User: A phenylalanine projects from a loop of FeoA, a ferrous iron transport protein from Sphingomonadales. How does this antibody Fv meet it?

Target sequence: MRLSDLPLRKAAHISEIDWSSLGEAEAKRLRELGFDEGVAIEALHSGSFFSRDPIAFRVGRMTVAIRRAQASAIRVALA

Starting heavy and light chains: VH: EVQLQQSGTVLARPGASVKMSCEASGYTSTDSTFHWVKQRPGQGLEWIGAINPESGKISYIQKFKGKAKLTAVTSTTSVYMELSSLTNEDSAVYYCTLLIHDEISYYWGQGTLVTVSA VL: EIVLTQSPVTLSVTPGDSVSLSCRASRDVVAFLHWFQQTSHESPRLLIKYATELDSGIPSRFSGSGSGTDFTLSINSVETEDFGMYFCQQITLYTATFGGGTKLEIK

Here is the predicted structure of the unmutated complex.
Amino acid sequence: MRLSDLPLRKAAHISEIDWSSLGEAEAKRLRELGFDEGVAIEALHSGSFFSRDPIAFRVGRMTVAIRRAQASAIRVALA
Amino acid sequence: EVQLQQSGTVLARPGASVKMSCEASGYTSTDSTFHWVKQRPGQGLEWIGAINPESGKISYIQKFKGKAKLTAVTSTTSVYMELSSLTNEDSAVYYCTLLIHDEISYYWGQGTLVTVSA
Amino acid sequence: EIVLTQSPVTLSVTPGDSVSLSCRASRDVVAFLHWFQQTSHESPRLLIKYATELDSGIPSRFSGSGSGTDFTLSINSVETEDFGMYFCQQITLYTATFGGGTKLEIK
Repeated sequence: MRLSDLPLRKAAHISEIDWSSLGEAEAKRLRELGFDEGVAIEALHSGSFFSRDPIAFRVGRMTVAIRRAQASAIRVALA
Repeated sequence: EVQLQQSGTVLARPGASVKMSCEASGYTSTDSTFHWVKQRPGQGLEWIGAINPESGKISYIQKFKGKAKLTAVTSTTSVYMELSSLTNEDSAVYYCTLLIHDEISYYWGQGTLVTVSA
Repeated sequence: EIVLTQSPVTLSVTPGDSVSLSCRASRDVVAFLHWFQQTSHESPRLLIKYATELDSGIPSRFSGSGSGTDFTLSINSVETEDFGMYFCQQITLYTATFGGGTKLEIK
């Protein structure tokens, strides 16, 4: 499933990242934040103030907010 | 570069109303909300409410329901806050802020000083 | 209604010291917590978004940590430009609140 569709509070791991569909700056940011195949990830919160963006995820020990469009470039498998 | 320009200083008498403005430029997203924040002299920050100018959806914190009224124009770049039944407690700087959700960014205007005196 | 309690109220330090500022939420705010700096009579500026991520252009001596109800802003080696007020803010789906602030002042 796509990371953008991961239900809140469901544990998963990253199975695939479509780096070519991300802008260069955003791909660099996600790599620096520890996004990679096999990394554990959990969706924490989705949107605020009448918006679906951004989605906050737990990645390792960090909390990371990313856009829904960026999350759709990432596939996950449930634990 | 995103910039928020707020309207100028207001001197008002108790019981009057004031309408202040915030105009944003330098961004193209329609996935944004404008927020208003009050700061009395030497005091902290109080969140008043937010408006999404694209959808017209509005929220207020309870303290400011009935006191503040948020509106937006159809262009989605200008928003307004009206404060009614002014008292000395309303004397403050009022900041407009912009949260652009799909850029994960947060901007502040320069503030509008409101002084209420008899 | 979510209450954010910041501590200490005032922190007096010498440039070069490292400090930590606390923000505690009355209930779980997950990661929807931001940190703002206000120096002089200028508008606040965003330092840390979503508890841990530095905003663009913010010096790396600033860092954020925590989740749930307990959050920390750390400044590694305070510089003279860092003195001022620091506020935490939480966001729900519909509202936001600010903490009372911590004043960072020169000793």

Expert: That residue, Phe49, rests among heavy-chain Thr33, His35, Trp47 and Ala50 and light-chain Ile91. The light chain also covers neighbouring strands and reaches Arg29 on a helix. Numbering is sequential along each chain, and residues without a chain label belong to the target. All structures and outcomes here are computed, not measured.

User: Which way does affinity move with light-chain Ile91Thr/Leu93Val?

Expert: Downward, the predictions say. In CDR-L3, position 91 loses its contact with Phe49 and position 93 its backbone hydrogen bond to it. Heavy-chain His35, Trp47 and Ala50 also let go of the ring. New heavy-chain contacts with Phe50 apparently do not compensate.

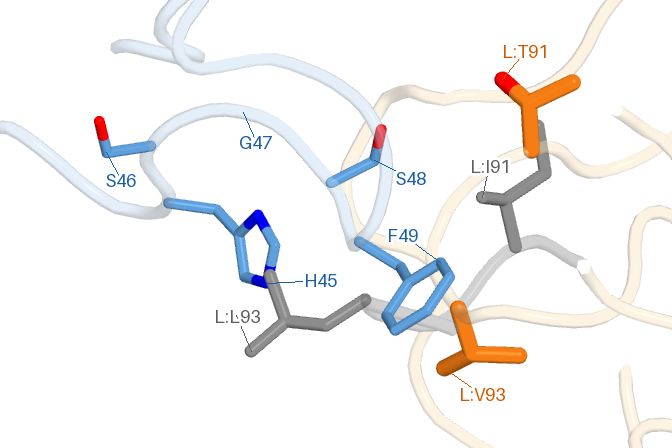
Light-chain Ile91Thr/Leu93Val near Ser48 and Phe49, with old side chains gray, new ones orange and target residues blue. Here and below, any dashes link polar atoms that lie close in one sampled model; the description keeps to bonds found in a majority of the models.

User: True or false: heavy-chain Asp31Ser boosts affinity.

Expert: False; predicted affinity falls. Serine keeps this CDR-H1 position's hydrogen bond to Ser51 and removes a negative charge close to Asp53. That sounds helpful, so the contacts do not explain the loss.

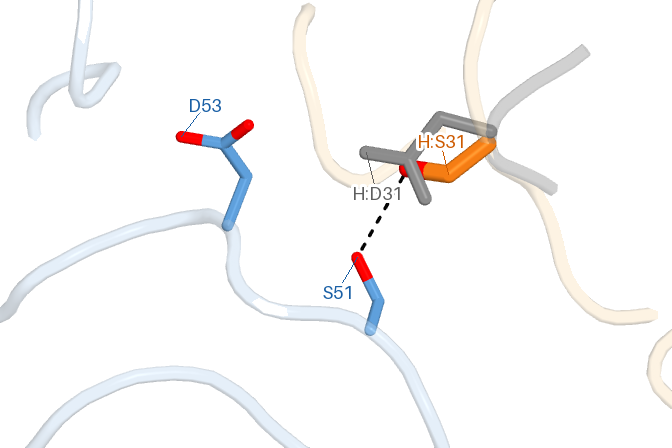
Heavy-chain Asp31Ser beside Ser51 and Asp53.

User: How does heavy-chain His101Asn with light-chain Leu93Val compare with the current lead?

Expert: It is predicted to fall short. The CDR-H3 histidine originally touches Phe49, Ser51 and Asp53, while the leucine's backbone bonds to Phe49. The variant has no reliable modelled placement, so its contacts cannot be read.

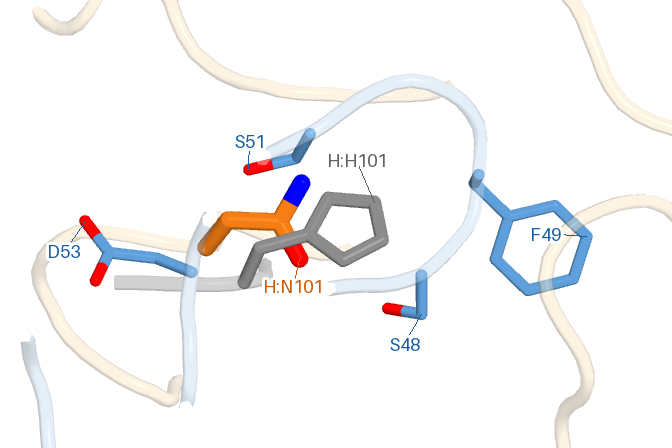
Heavy-chain His101Asn with Phe49, Ser51 and Asp53.

User: How does heavy-chain Asp31Asn/Ile58Leu alter recognition?

Expert: Predicted recognition is about the same. Asparagine keeps the Ser51 hydrogen bond, and leucine in CDR-H2 only grazes Phe50, as isoleucine does. Again, removing the charge near Asp53 brings no evident benefit, and the starting design remains the current lead.

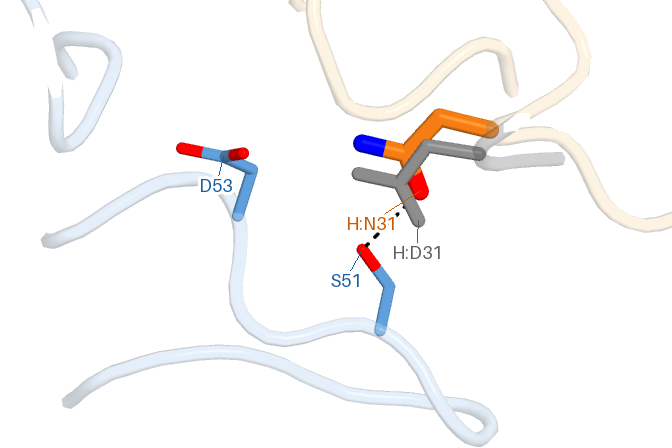
Heavy-chain Asp31Asn beside Ser51 and Asp53.

User: How would the binder fare with light-chain Ala31Val?

Expert: Far better, by prediction, and this becomes the current lead. Alanine in CDR-L1 touches only Thr63, whereas valine spans Thr63, Val64 and Ala65. Its branched, nonpolar side chain probably fills spare room against that strand. Light-chain Phe32 also gains Pro54 and light-chain Ser67 gains Thr63, although light-chain Thr52 loses its hydrogen bond to the Thr63 backbone.

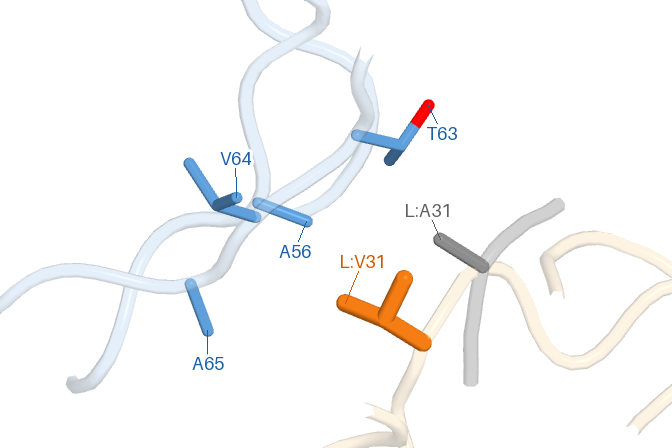
Light-chain Ala31Val against Thr63, Val64 and Ala65.

User: Where does light-chain Val30Ile/Leu93Ser take affinity?

Expert: Upward in the predictions, and both substitutions are carried forward. Isoleucine keeps valine's contact with Leu44 and extends to His45, while serine preserves the backbone hydrogen bond to Phe49. Wider coverage of the strand is a plausible reason, but neither substitution is tested alone.

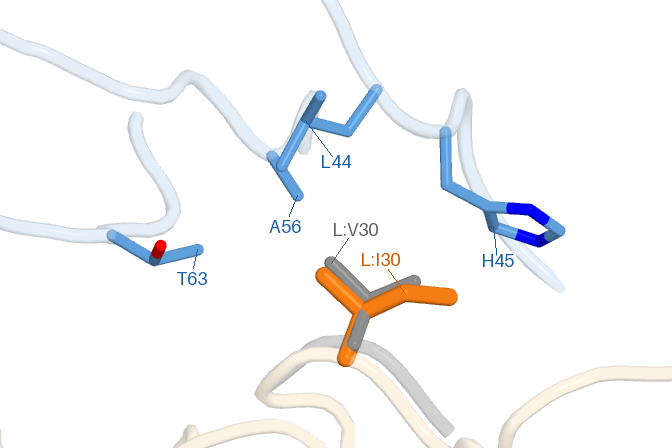
Light-chain Val30Ile beside Leu44 and His45.

User: True or false: light-chain Phe32Ser strengthens binding.

Expert: False; predicted affinity drops sharply. In the current lead, this CDR-L1 ring lies against His45, Gly47 and Ala56, whereas serine makes no lasting contact. Backbone hydrogen bonds from light-chain Ile91 to Ser48 and light-chain Thr92 to His45 disappear too, suggesting that the ring helps seat the neighbouring loop.

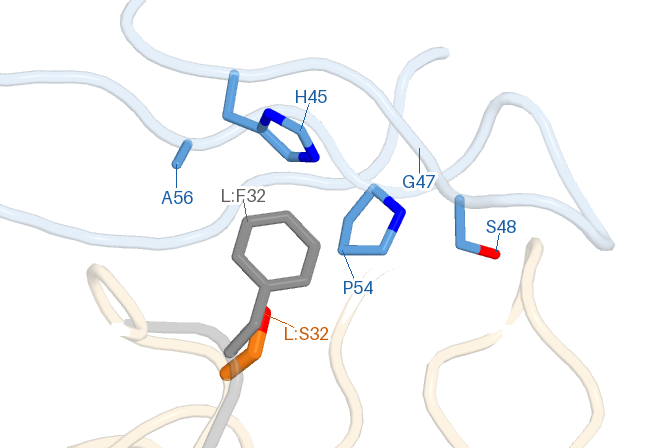
Light-chain Phe32Ser near His45, Gly47 and Ala56.

User: How does light-chain Glu53Tyr measure up?

Expert: It closely matches the current lead in predicted affinity. Tyrosine retains this CDR-L2 position's contact with Arg29 and adds Ala65, including a hydrogen bond to its backbone. Giving up a negative charge beside the arginine may offset those gains. Glutamate stays.

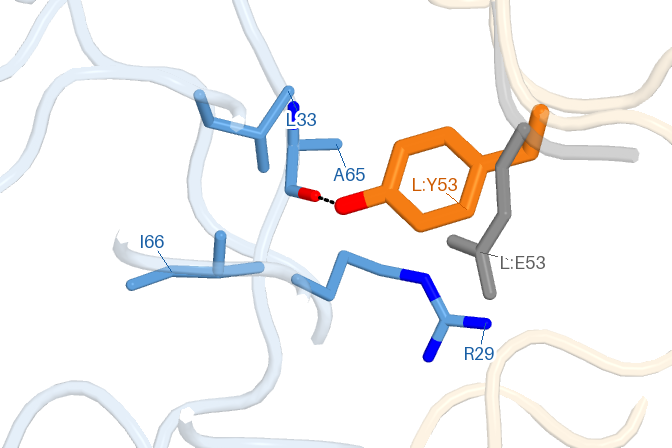
Light-chain Glu53Tyr near Arg29 and Ala65.

User: What does light-chain Ser93His/Ala96Tyr do to recognition?

Expert: Predicted recognition worsens. Histidine loses the backbone bond to Phe49. Tyrosine trades alanine's contact with Phe49 for one with Phe50 and a hydrogen bond to Ser48. Heavy-chain Thr33, His35 and Trp47 all lose Phe49, so the added bulk may crowd the ring out of its pocket.

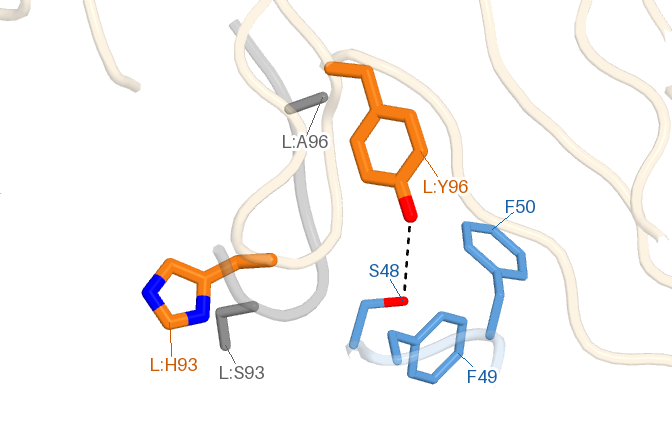
Light-chain Ser93His/Ala96Tyr around Ser48, Phe49 and Phe50.

User: Were the binder to carry light-chain Thr52Ser, how would it do?

Expert: Likely on par with the current lead, according to the predictions. Threonine in CDR-L2 merely brushes Arg29 and serine has no steady contact, so there seems little to lose. Threonine is retained.

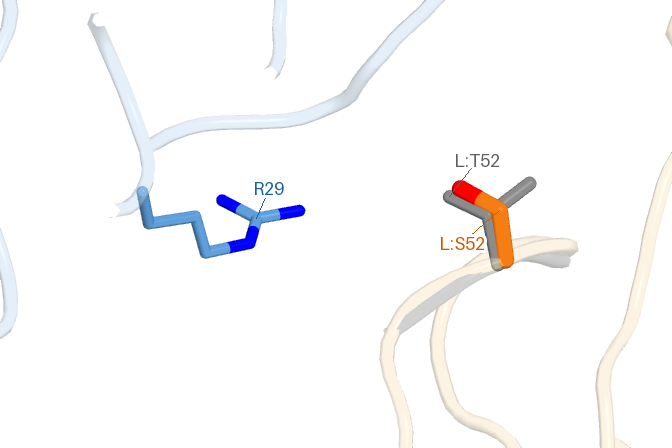
Light-chain Thr52Ser near Arg29.

User: Which direction does affinity take with light-chain Tyr50Trp/Ser93Ile?

Expert: Steeply downward, as modelled. Tryptophan in CDR-L2 touches Pro54 and Ala65 just as tyrosine does, and isoleucine keeps the Phe49 backbone bond while adding His45. Light-chain Ile91 loses its backbone bond to Ser48. The larger side chains may disturb the fit, but the contacts hardly account for so large a drop.

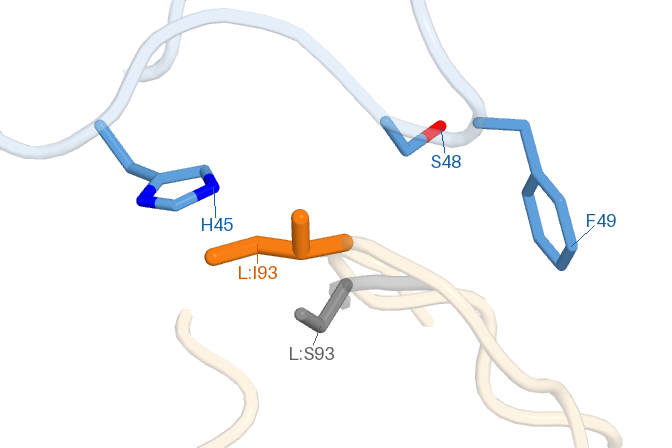
Light-chain Ser93Ile near His45, Ser48 and Phe49.

User: True or false: heavy-chain His101Asp raises affinity.

Expert: False; computed affinity is much lower. Histidine lies against Ser51 and Asp53, while aspartate hydrogen-bonds to Ser51 but leaves Asp53. Heavy-chain Asp102 loses Asp53 too, and heavy-chain Asp31 loses its Ser51 bond. Another negative charge in this acidic neighbourhood probably pushes the target loop away.

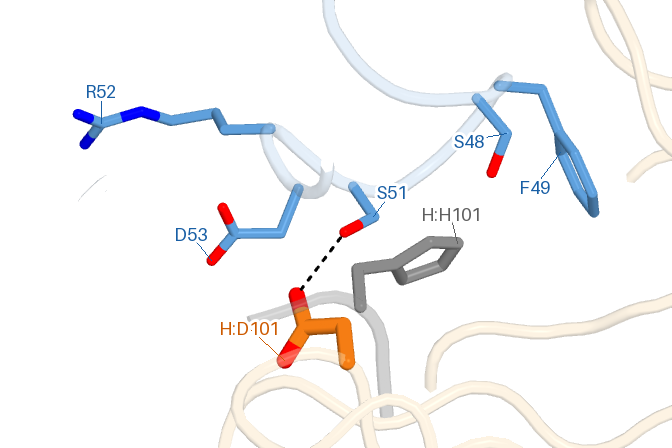
Heavy-chain His101Asp beside Ser51 and Asp53.

User: How does light-chain Phe32Ile compare with the current lead?

Expert: It falls far short in the predictions. Isoleucine keeps His45 but loses Gly47 and Ala56. Contacts shift elsewhere, with heavy-chain Ile104 leaving Arg67 and light-chain Glu53 leaving Arg29. Taken with the serine result, this suggests that the site needs a broad, flat ring, and that hydrophobicity alone is insufficient.

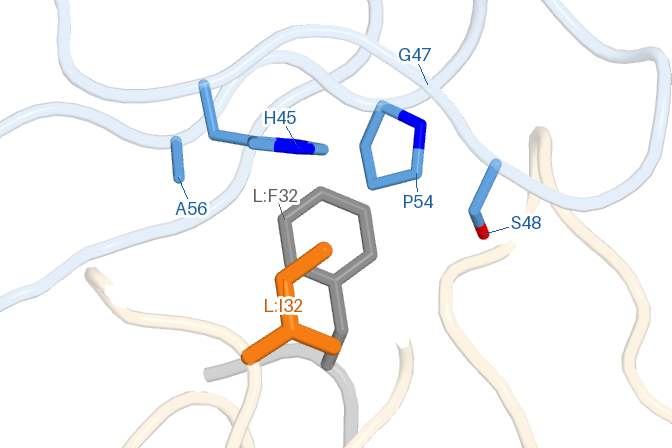
Light-chain Phe32Ile near His45, Gly47 and Ala56.

User: How does heavy-chain His101Tyr with light-chain Phe32Val affect recognition?

Expert: Predicted recognition becomes much worse. The variant has no dependable modelled arrangement, leaving the fate of the histidine's and phenylalanine's contacts unknown. Losing the light-chain ring could suffice, given the earlier trials, so the tyrosine cannot be judged separately.

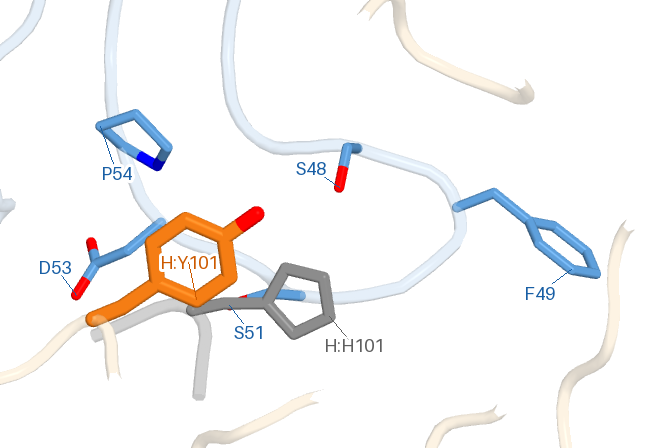
Heavy-chain His101Tyr with Phe49, Ser51 and Asp53.

User: How would heavy-chain Ser59Tyr with light-chain Ser93Val fare?

Expert: Far worse than the current lead, by prediction. The CDR-H2 serine only skims Phe50, while tyrosine reaches Phe49, and valine keeps the backbone bond to Phe49. However, light-chain Ile91 and Thr92 lose their backbone bonds to Ser48 and His45. Either substitution could be unsettling CDR-L3.

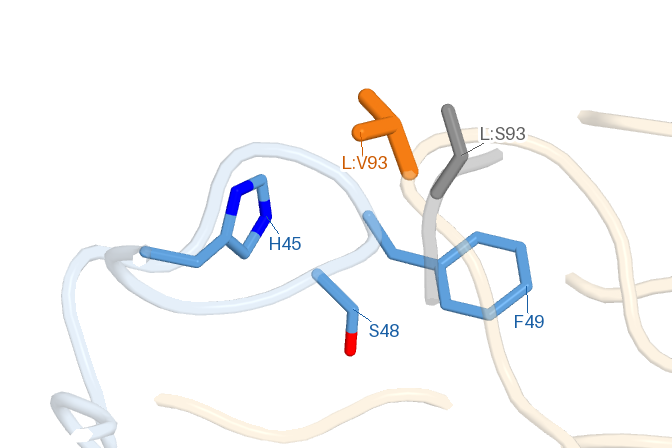
Light-chain Ser93Val near His45, Ser48 and Phe49.

User: Which way does light-chain Tyr50Thr move affinity?

Expert: Downward, in the predictions. Tyrosine covers Pro54 and Ala65, but the shorter threonine reaches only Ala65. Heavy-chain Thr33 also loses Phe49, heavy-chain Ile104 loses Ile66, and light-chain Phe32 loses Gly47. Aromatic rings sit well against proline, and this one probably steadies the surrounding contacts.

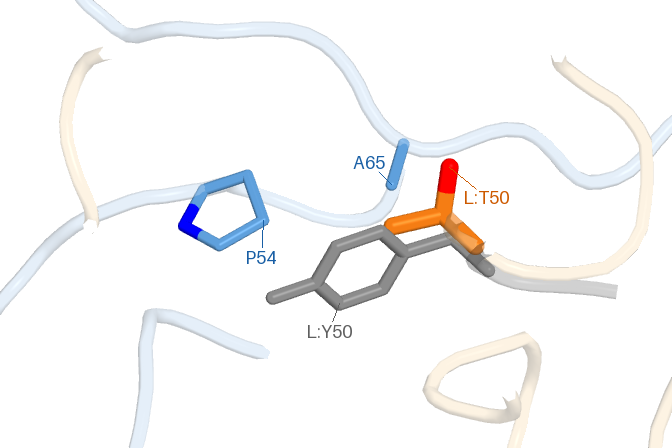
Light-chain Tyr50Thr beside Pro54 and Ala65.

User: True or false: light-chain Thr52Asn/Tyr94Pro improves affinity.

Expert: True; predicted affinity rises, and the pair enters the current lead. Where threonine brushes Arg29, asparagine's amide hydrogen-bonds to both Arg29 and the Thr63 backbone. Proline in CDR-L3 gives up tyrosine's contact with Phe50 and only grazes Phe49, while light-chain Thr92 and Ser93 lose their backbone bonds to His45 and Phe49. The new polar links may outweigh these losses, though proline could also help by stiffening its loop.

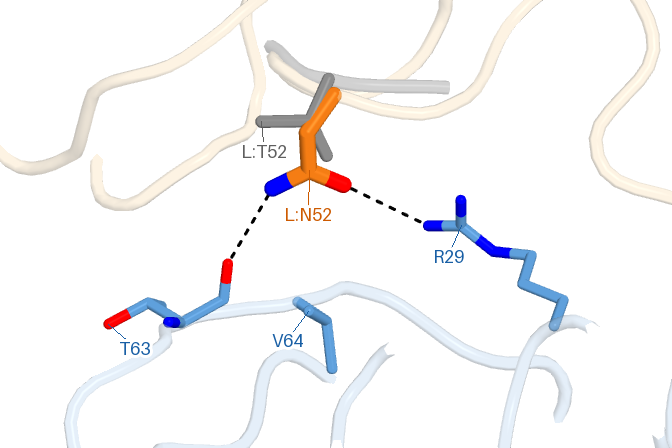
Light-chain Thr52Asn near Arg29 and Thr63.

User: How does heavy-chain Ala50Trp with light-chain Ala96Arg compare?

Expert: Its predicted affinity is far below the current lead's. Both alanines line the Phe49 pocket, one from CDR-H2 and one from CDR-L3. No trustworthy pose emerges for the variant, but such large side chains would plausibly occupy the space the ring needs.

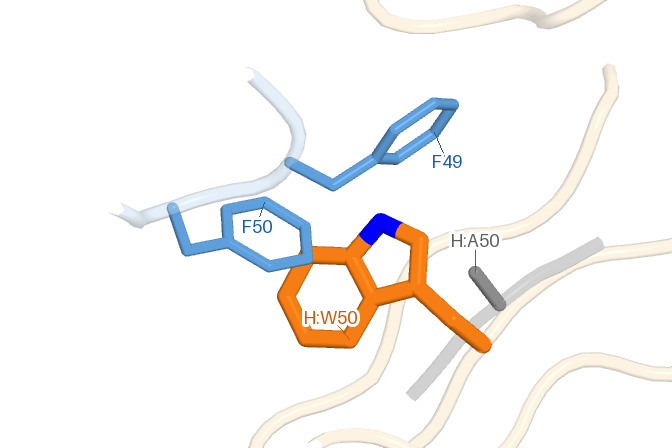
Heavy-chain Ala50Trp near Phe49 and Phe50, with the variant laid onto the earlier design's pose.

User: Which design comes out best overall?

Expert: The one carrying light-chain Val30Ile/Ala31Val/Thr52Asn/Leu93Ser/Tyr94Pro, with the heavy chain unchanged. Its modelled interface is confident, and its predicted binding is far better than the starting design's.

Its sequences are: VH: EVQLQQSGTVLARPGASVKMSCEASGYTSTDSTFHWVKQRPGQGLEWIGAINPESGKISYIQKFKGKAKLTAVTSTTSVYMELSSLTNEDSAVYYCTLLIHDEISYYWGQGTLVTVSA VL: EIVLTQSPVTLSVTPGDSVSLSCRASRDVIVFLHWFQQTSHESPRLLIKYANELDSGIPSRFSGSGSGTDFTLSINSVETEDFGMYFCQQITSPTATFGGGTKLEIK

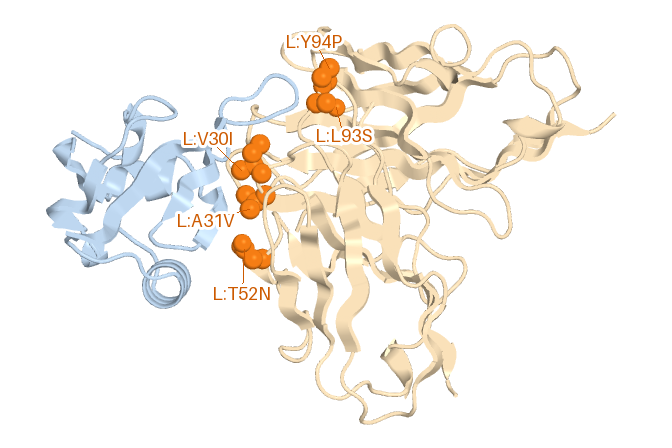
The whole final complex, with the target pale blue, the binder pale orange and side chains that differ from the start as orange spheres.

User: What does this target want from a binder?

Expert: The predictions favor a roomy pocket for Phe49, lined by heavy-chain Thr33, His35, Trp47 and Ala50 and light-chain Ile91 and Ala96. Along the strands, they favor branched hydrophobic side chains: light-chain Val31 against Thr63 and Val64, the clearest single gain, and probably light-chain Ile30 against Leu44 and His45.

They also favor light-chain Phe32 over His45 and Gly47, light-chain Tyr50 over Pro54 and Ala65, and heavy-chain His101 beside Ser51 and Asp53. Near Arg29, hydrogen-bonding groups suit the site, as with light-chain Asn52 and Glu53, the latter forming a salt bridge. Light-chain Ser93, Asn52 and Pro94 each have support only as part of a pair.

The changes to avoid, on these predictions, are replacing light-chain Phe32 or Tyr50 with smaller side chains, putting an acid at heavy-chain 101 or serine at heavy-chain 31, and adding bulk around Phe49. Extra contacts are not enough in themselves, since several variants gain them while losing their hold elsewhere.